Biochemist: The target is an OB-fold domain protein from an unclassified Bathyarchaeota archaeon, annotated as binding single-stranded DNA: MKKVSLKAEVLEIAKPMLVFTRFGNYATVTNALIADKTGQIKLCLWNEQIDSISIGDTIQIENASISTFRGERQLRIGKKGILHSVESMIAN

The starting binder is a nanobody: QVQLVESGGGLVQAGGSLRLSCAASGSISSFLLLGWYRQAPGKQRELVAAILYQGELDYADSVKGRFTLSRDNAKNTVYLQMNSLKPEDTAVYYCNVMRGSQYWGQGTQVTVSS

Folding the sequences together gives this model.
């Protein structure tokens, strides 16, 4: 599976949903729409990742996986992936 | 932001009952889940009971028919009534609230002796 790193702006964050995991616990999941100069892609966020970013943030993503769901590319940040905000204030 | 305070744990003989309480500070109106997990020594934390935001109740198979989850809206408190307790119910019980992140109480010990 190909790993990617990128810097992008958060455009939208969908309302979180509960899922019951195969490990016997609940988790929260959502998609964020993120963009850079070349385009837009959905970023799948789990649990505390959801709270770590806000609409309008510039975020740095490292070691993310790309997958396709219903013909649409999505990024996922797995166990070894890194997600952090590099600008947490509203940009002018 | 959500602080959770558990109470009601203790030592009880097998067959006995306990009622756990979880008082939440601040608003919990937007949470997706409010419930209880437990962790016995040397074991992974497991779900005991949960109220989902649409009102659905989810109980672990091991506690169905013995435990009852309820809430008091006026007190912003969730209860776990534990009946017919068994030694294998011995654990630290944690209150849990989920939005994006999860919030946990500090835990209350339940010990069931034979």
């Amino acid at each position: 599976m190909k790993k990617v790193s990128l810097k992008a702006e958060v455009l939208e964050i969908a309302k979180p949903m509960l899922v019951f995991t195969r490990f016997g616990n609940y988790a929260t999941v959502t998609n964020a729409l993120i963009a850079d100069k070349t385009g837009q892609i959905k970023l799948c966020l789990w649990n505390e990742q959801i709270d770590s970013i806000s609409i309008g943030d510039t975020i740095q993503i490292e070691n993310a996986s790309i997958s396709t769901f219903r013909g649409e590319r999505q990024l996922r940040i797995g166990k070894k992936g890194i997600l952090h905000s590099v600008e947490s204030m509203i940009a002018n | 932001q959500v602080q959770l305070v558990e109470s009601g744990g203790g030592l009880v003989q097998a067959g006995g009952s306990l009622r756990l309480s979880c008082a939440a500070s601040g608003s919990i109106s937007s949470f997706l889940l409010l419930g209880w997990y437990r962790q016995a020594p040397g074991k992974q934390r497991e779900l005991v009971a949960a109220i989902l935001y649409q009102g659905e109740l989810d109980y672990a198979d091991s506690v169905k028919g013995r435990f009852t989850l309820s809430r008091d809206n006026a007190k912003n408190t969730v209860y776990l009534q534990m009946n017919s307790l068994k030694p294998e119910d011995t654990a630290v019980y944690y209150c849990n609230v989920m939005r994006g992140s999860q919030y946990w109480g500090q835990g209350t010990q339940v010990t069931v002796s034979s």

Where do they meet?

Structural biologist: Numbering each chain sequentially, the target offers strands bearing Leu18, Phe20, Tyr26 and Thr28, loop residues Pro16 and Asn47, and a helical stretch with Glu48, Ile50 and Asp51. All three nanobody CDRs and part of the framework make contact. Every structure and binding effect here is a computational prediction, not a measurement. The template is the best design so far, initially the starting sequence.

Biochemist: Arg99 in CDR3 only grazes the target's Thr28. Is the R99K variant a stronger binder than the template?

Structural biologist: No, it is predicted to be about equivalent, so the template stands. Lysine keeps the positive charge and makes no lasting contact, suggesting that arginine's touch matters little.

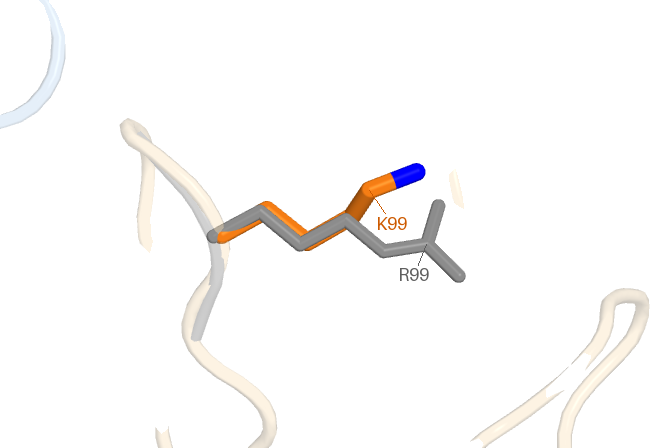
R99K, with no target residue near enough to draw; close-ups show the old side chain gray, the new one orange and target residues blue. Each close-up shows one of several predicted models, with close polar atoms joined by dashes; only those that persist from model to model count as bonds in the text.

Biochemist: Asp58 in CDR2 hydrogen-bonds to the target's Tyr26 and lies against it. Does D58F weaken or strengthen the association?

Structural biologist: It weakens it in the prediction, and no reliable pose emerges. Phenylalanine cannot make that hydrogen bond, which may be why.

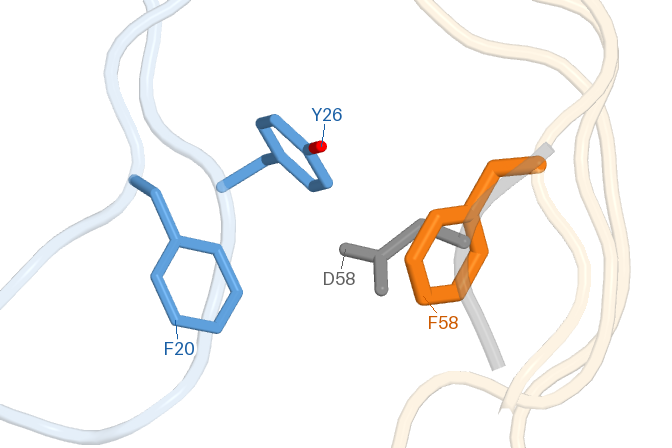
D58F with target Phe20 and Tyr26.

Biochemist: Leu52, also in CDR2, rests on the same tyrosine. How do you rate L52F?

Structural biologist: Most likely harmful to predicted binding. The complex becomes uncertain; perhaps a rigid ring fits poorly where the smaller, branched leucine sits.

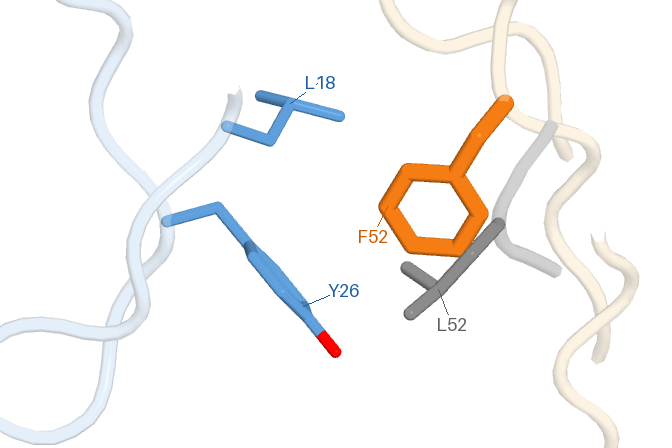
L52F with target Leu18 and Tyr26.

Biochemist: Ser101 in CDR3 hydrogen-bonds to the target's Asp51 through both backbone and side chain. Can S101Y out-bind the template?

Structural biologist: No, it is predicted to fall short, with no dependable placement. Tyrosine keeps a hydroxyl, but on a ring that may be too large here.

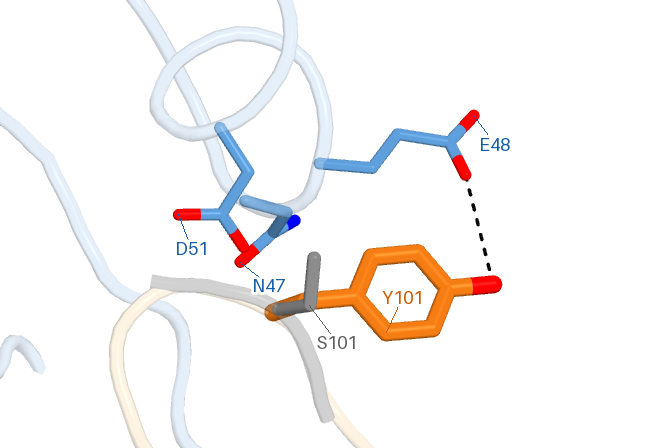
S101Y with target Asn47, Glu48 and Asp51.

Biochemist: Back to Asp58 and its bond to the target's Tyr26. Does D58W make the nanobody a weaker binder?

Structural biologist: Yes, weaker as modelled, and its position is unresolved. Tryptophan, like phenylalanine, presumably cannot replace the carboxylate as a hydrogen-bond acceptor.

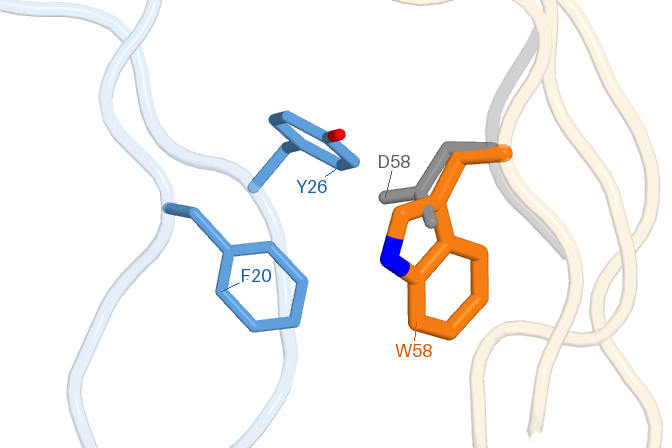
D58W laid onto the template's pose, with target Phe20 and Tyr26.

Biochemist: Gly100 in CDR3 makes a backbone hydrogen bond to the target's Thr28. Is G100Q a stronger binder?

Structural biologist: No, it is expected to be weaker. Glutamine has the backbone groups for that bond, and without a trustworthy pose the cause stays unclear.

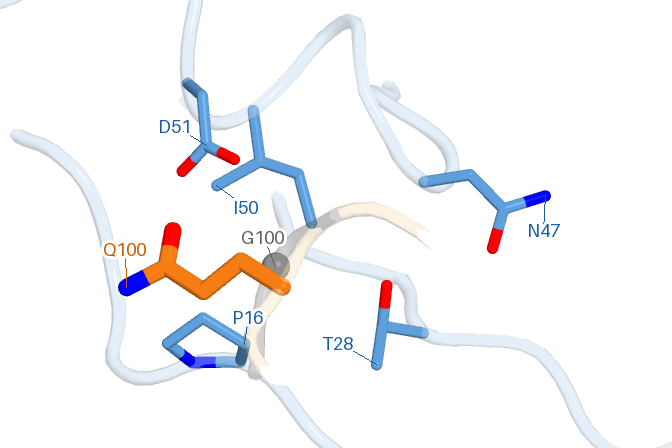
G100Q with target Pro16, Thr28, Asn47, Ile50 and Asp51.

Biochemist: What about S101V, at the serine bonded to the target's Asp51? Does it weaken or strengthen binding?

Structural biologist: The prediction is that it weakens it, leaving the docking unsettled. Valine is branched and nonpolar, plausibly an awkward neighbor for a carboxylate.

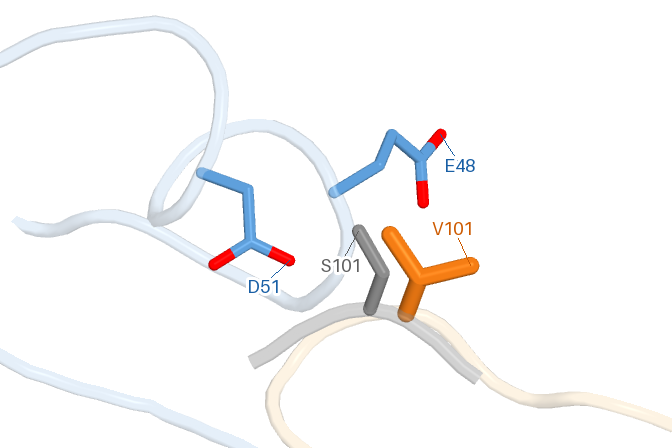
S101V with target Glu48 and Asp51.

Biochemist: And how do you rate S101G, at that same contact with the target's Asp51?

Structural biologist: Most likely neutral for predicted binding, so serine stays. Glycine keeps the backbone bond to Asp51 and adds one to the backbone of the target's Asn47, while the binder's Tyr37 loses its bond to the target's Tyr26 backbone. Small size seems to matter more than the hydroxyl.

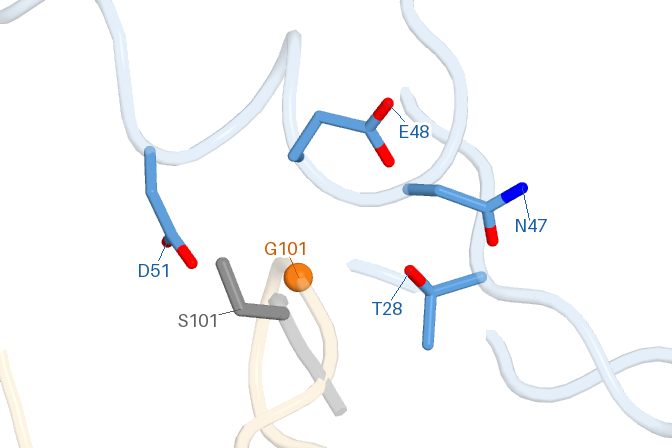
S101G with target Thr28, Asn47, Glu48 and Asp51.

Biochemist: Leu33 in CDR1 sits against the target's Leu18 and Tyr26. Can L33F out-bind the template?

Structural biologist: Yes, by the prediction it can, and it becomes the template. Phenylalanine touches the same pair, probably covering that hydrophobic patch more fully. The binder's Ser101 also gains contact with the target's Glu48, while Met98 in CDR3 leaves Leu18.

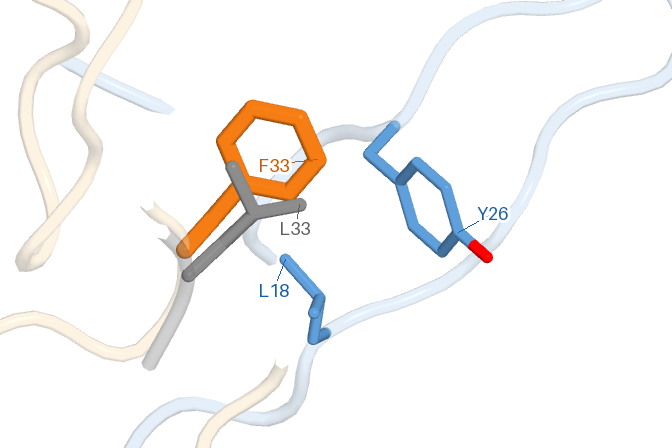
L33F with target Leu18 and Tyr26.

Biochemist: With Phe33 now on the target's Leu18 and Tyr26, does F33H make a weaker binder?

Structural biologist: Yes, it is computed to be weaker, with no convincing pose. Histidine is aromatic but smaller and more polar, so the patch apparently wants hydrophobicity as well as a ring.

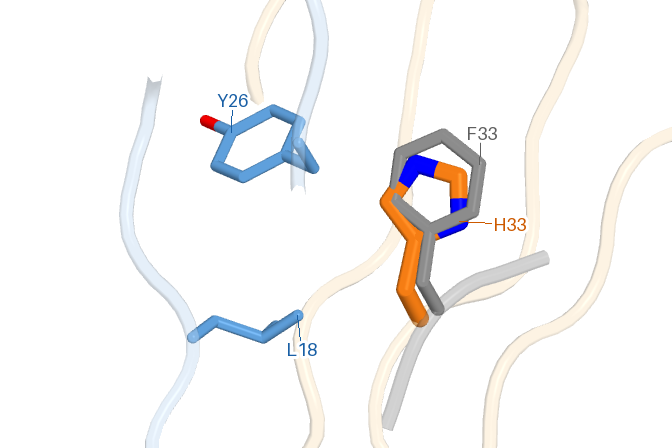
F33H with target Leu18 and Tyr26.

Biochemist: Tyr53 in CDR2 has no consistent contact with the target. Is Y53N a stronger binder?

Structural biologist: Yes, it is predicted to be stronger, and Asn53 joins Phe33 in the template. The asparagine merely brushes the target's Leu18, so the contacts do not explain the gain.

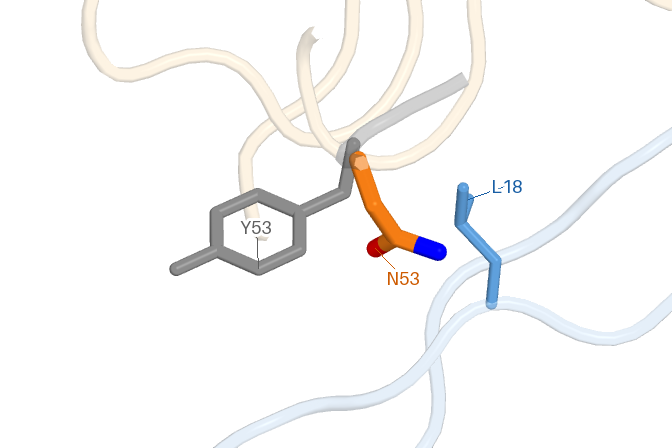
Y53N with target Leu18.

Biochemist: Met98 lies against the target's Tyr26 and Ala27. Does M98A weaken or strengthen the association?

Structural biologist: It strengthens it in the model, and Ala98 is carried forward. Alanine hardly reaches the target's Thr28, but the binder's Gln102 now hydrogen-bonds to the target's Asn47 and Tyr26 backbone, and the binder's Leu32 meets the target's Met17. Removing bulk probably lets these neighbors settle closer.

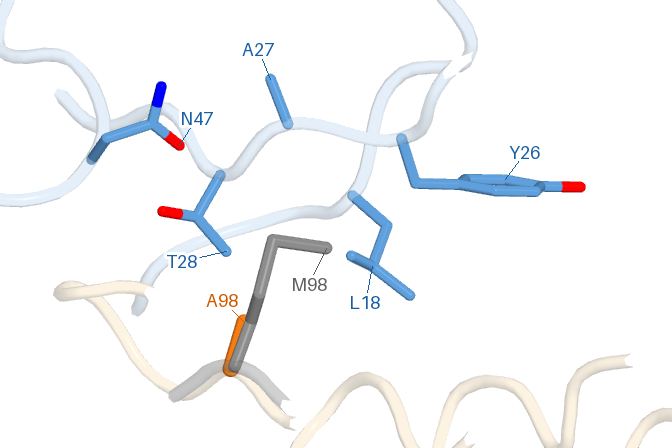
M98A with target Leu18, Tyr26, Ala27, Thr28 and Asn47.

Biochemist: Starting from Ala98 and its faint contact with the target's Thr28, how do you rate A98L?

Structural biologist: Most likely harmful to modelled binding. Leucine presses on the target's Tyr26, Ala27 and Thr28, yet the new contacts of the binder's Gln102 and Leu32 vanish. As with methionine, a larger side chain seems to cost its neighbors more than it contributes.

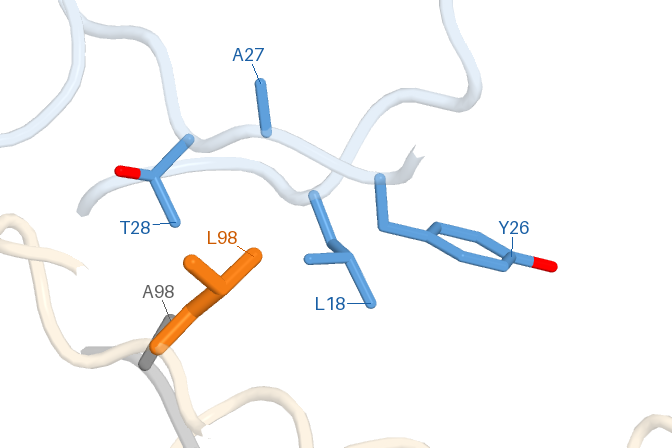
A98L with target Leu18, Tyr26, Ala27 and Thr28.

Biochemist: Asp58 still hydrogen-bonds to the target's Tyr26. Can D58G out-bind the template?

Structural biologist: No, it falls short in the prediction. Glycine loses touch with the target, and the binder's Tyr37 and Leu47 let go of Tyr26. Tyr37 trades its contact with the target's Asn25 for a bond to the Gly24 backbone, the binder's Leu52 reaches the target's Phe20, and the binder's Asn96 bonds to Tyr26. Aspartate appears to hold the original arrangement in place.

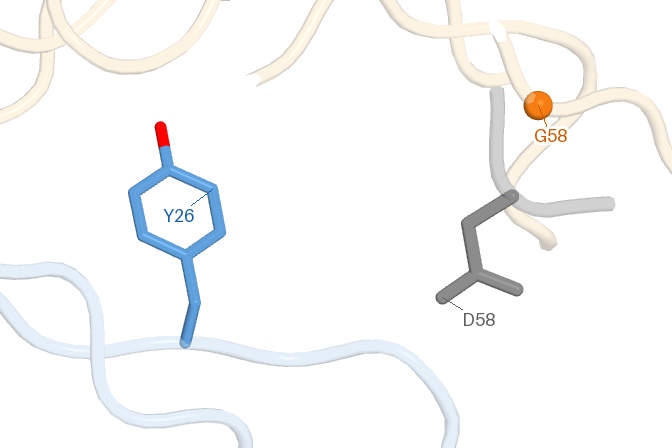
D58G with target Tyr26.

Biochemist: Gly100 retains its backbone bond to the target's Thr28. Does G100Y make a weaker binder?

Structural biologist: No, predicted binding is about unchanged, and glycine stays. Tyrosine keeps the bond and nestles against the target's Pro16, Thr28, Ile50 and Asp51, but the binder's Leu32 loses Pro16 and Met17. The gains and losses may cancel.

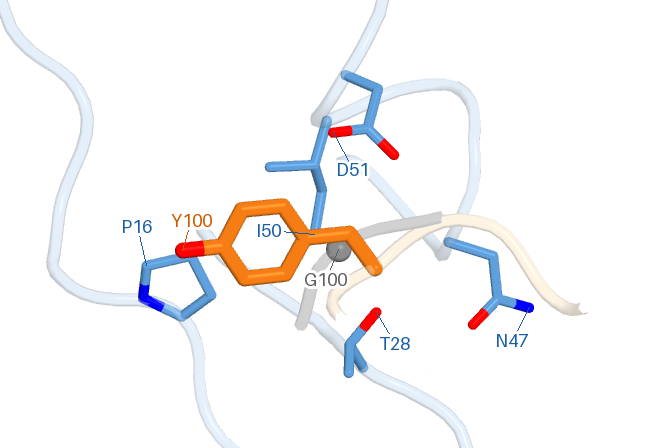
G100Y with target Pro16, Thr28, Asn47, Ile50 and Asp51.

Biochemist: Is G100E, at that same link to the target's Thr28, a stronger binder?

Structural biologist: No, it is predicted to be far weaker, and no credible pose remains. Since tyrosine fits, size alone is an unlikely cause. A negative charge near the target's Asp51 and hydrophobic Ile50 is more plausible.

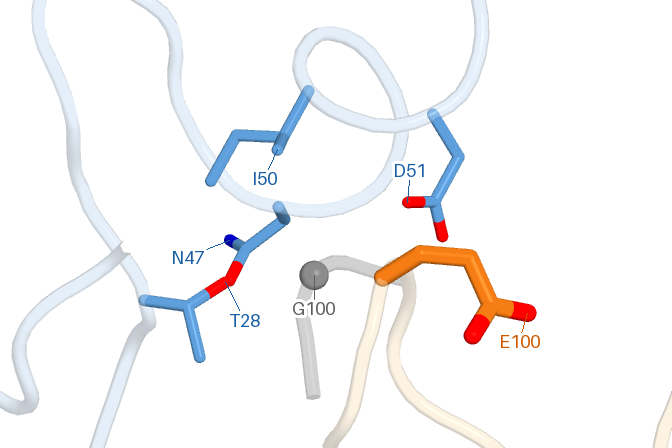
G100E laid onto the template's pose, with target Thr28, Asn47, Ile50 and Asp51.

Biochemist: On the current template, where Asp58 bonds to the target's Tyr26, does D58F weaken or strengthen binding?

Structural biologist: Again it is predicted to weaken it. Phenylalanine finds no stable contact, and the binder's Tyr37, Leu47 and Leu52 rearrange as with glycine, while its Leu32 gains the target's Thr28. Small and large replacements both lose out, pointing to the missing carboxylate.

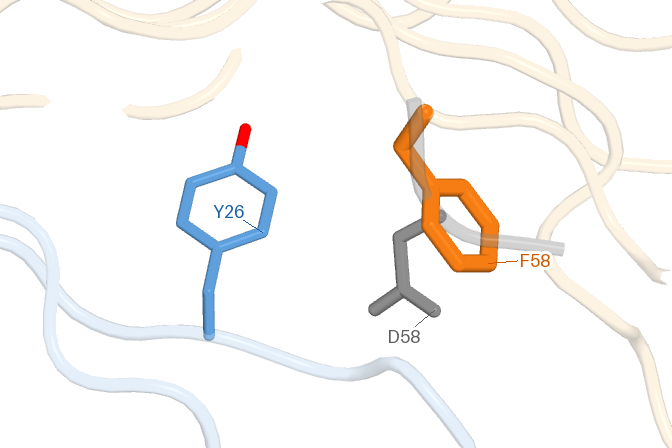
D58F with target Tyr26.

Biochemist: Leu52 now touches both Leu18 and Tyr26 of the target. How do you rate L52Y?

Structural biologist: Most likely very harmful to predicted binding, with the placement in doubt. Together with phenylalanine, this suggests that the space suits leucine's shape better than a ring.

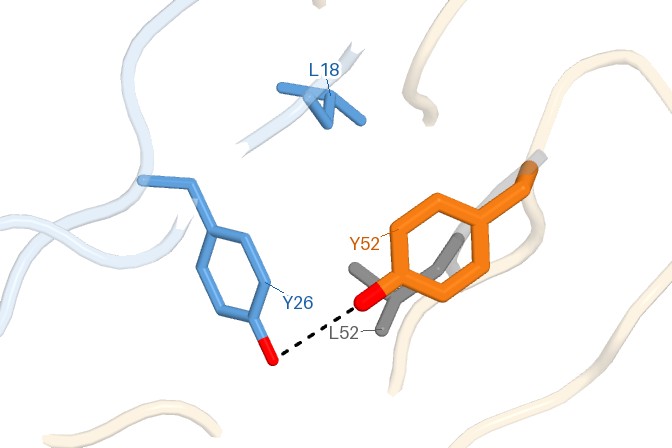
L52Y with target Leu18 and Tyr26.

Biochemist: Can G100D, at the glycine bonded to the target's Thr28, out-bind the template?

Structural biologist: No, it is expected to fall far short, and the pose is indeterminate. Both acids fare worse than glutamine did on the starting template, consistent with repulsion from the target's Asp51.

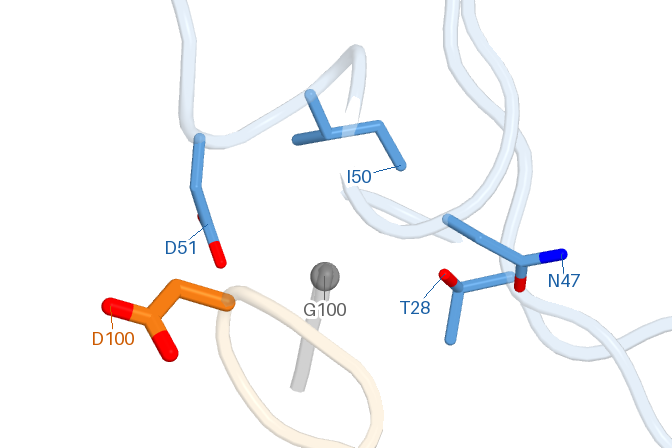
G100D laid onto the template's pose, with target Thr28, Asn47, Ile50 and Asp51.

Biochemist: Which design is best overall?

Structural biologist: L33F/Y53N/M98A, predicted to bind far better than the start, though its interface is modelled with only moderate confidence: QVQLVESGGGLVQAGGSLRLSCAASGSISSFLFLGWYRQAPGKQRELVAAILNQGELDYADSVKGRFTLSRDNAKNTVYLQMNSLKPEDTAVYYCNVARGSQYWGQGTQVTVSS

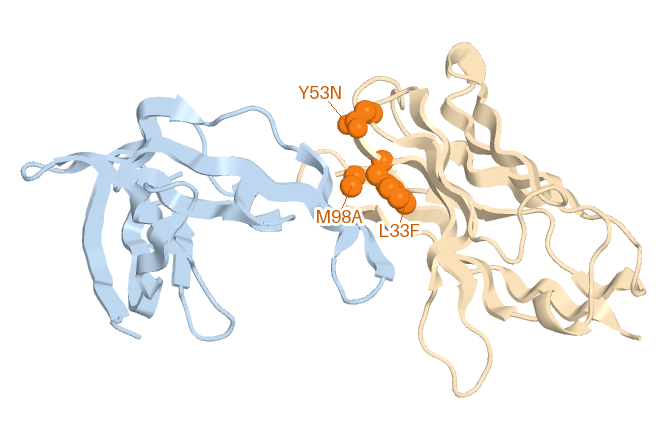
The final complex, with the target pale blue, the binder pale orange and the substituted side chains as orange spheres.

Biochemist: So what does this target want from a binder?

Structural biologist: The predictions favor hydrophobic cover for its Leu18 and Tyr26, supplied by the binder's Phe33 and Leu52, with Leu32 spanning the target's Pro16 to Leu18. Tyr26 also takes packing from the binder's Leu47, a hydrogen bond from Asp58, and backbone bonds from Tyr37 and Gln102.

In CDR3, they favor alanine at 98, apparently freeing Gln102 to reach the target's Asn47. Glycine or tyrosine at 100 keeps the backbone bond to the target's Thr28, and serine or glycine at 101 keeps the one to its Asp51. Lysine serves as well as arginine at 99, and asparagine is preferred to tyrosine at 53, for unclear reasons.

They disfavor histidine at 33, aromatic rings at 52, losing the aspartate at 58, bulk at 98 or 101, and glutamine or especially an acid at 100.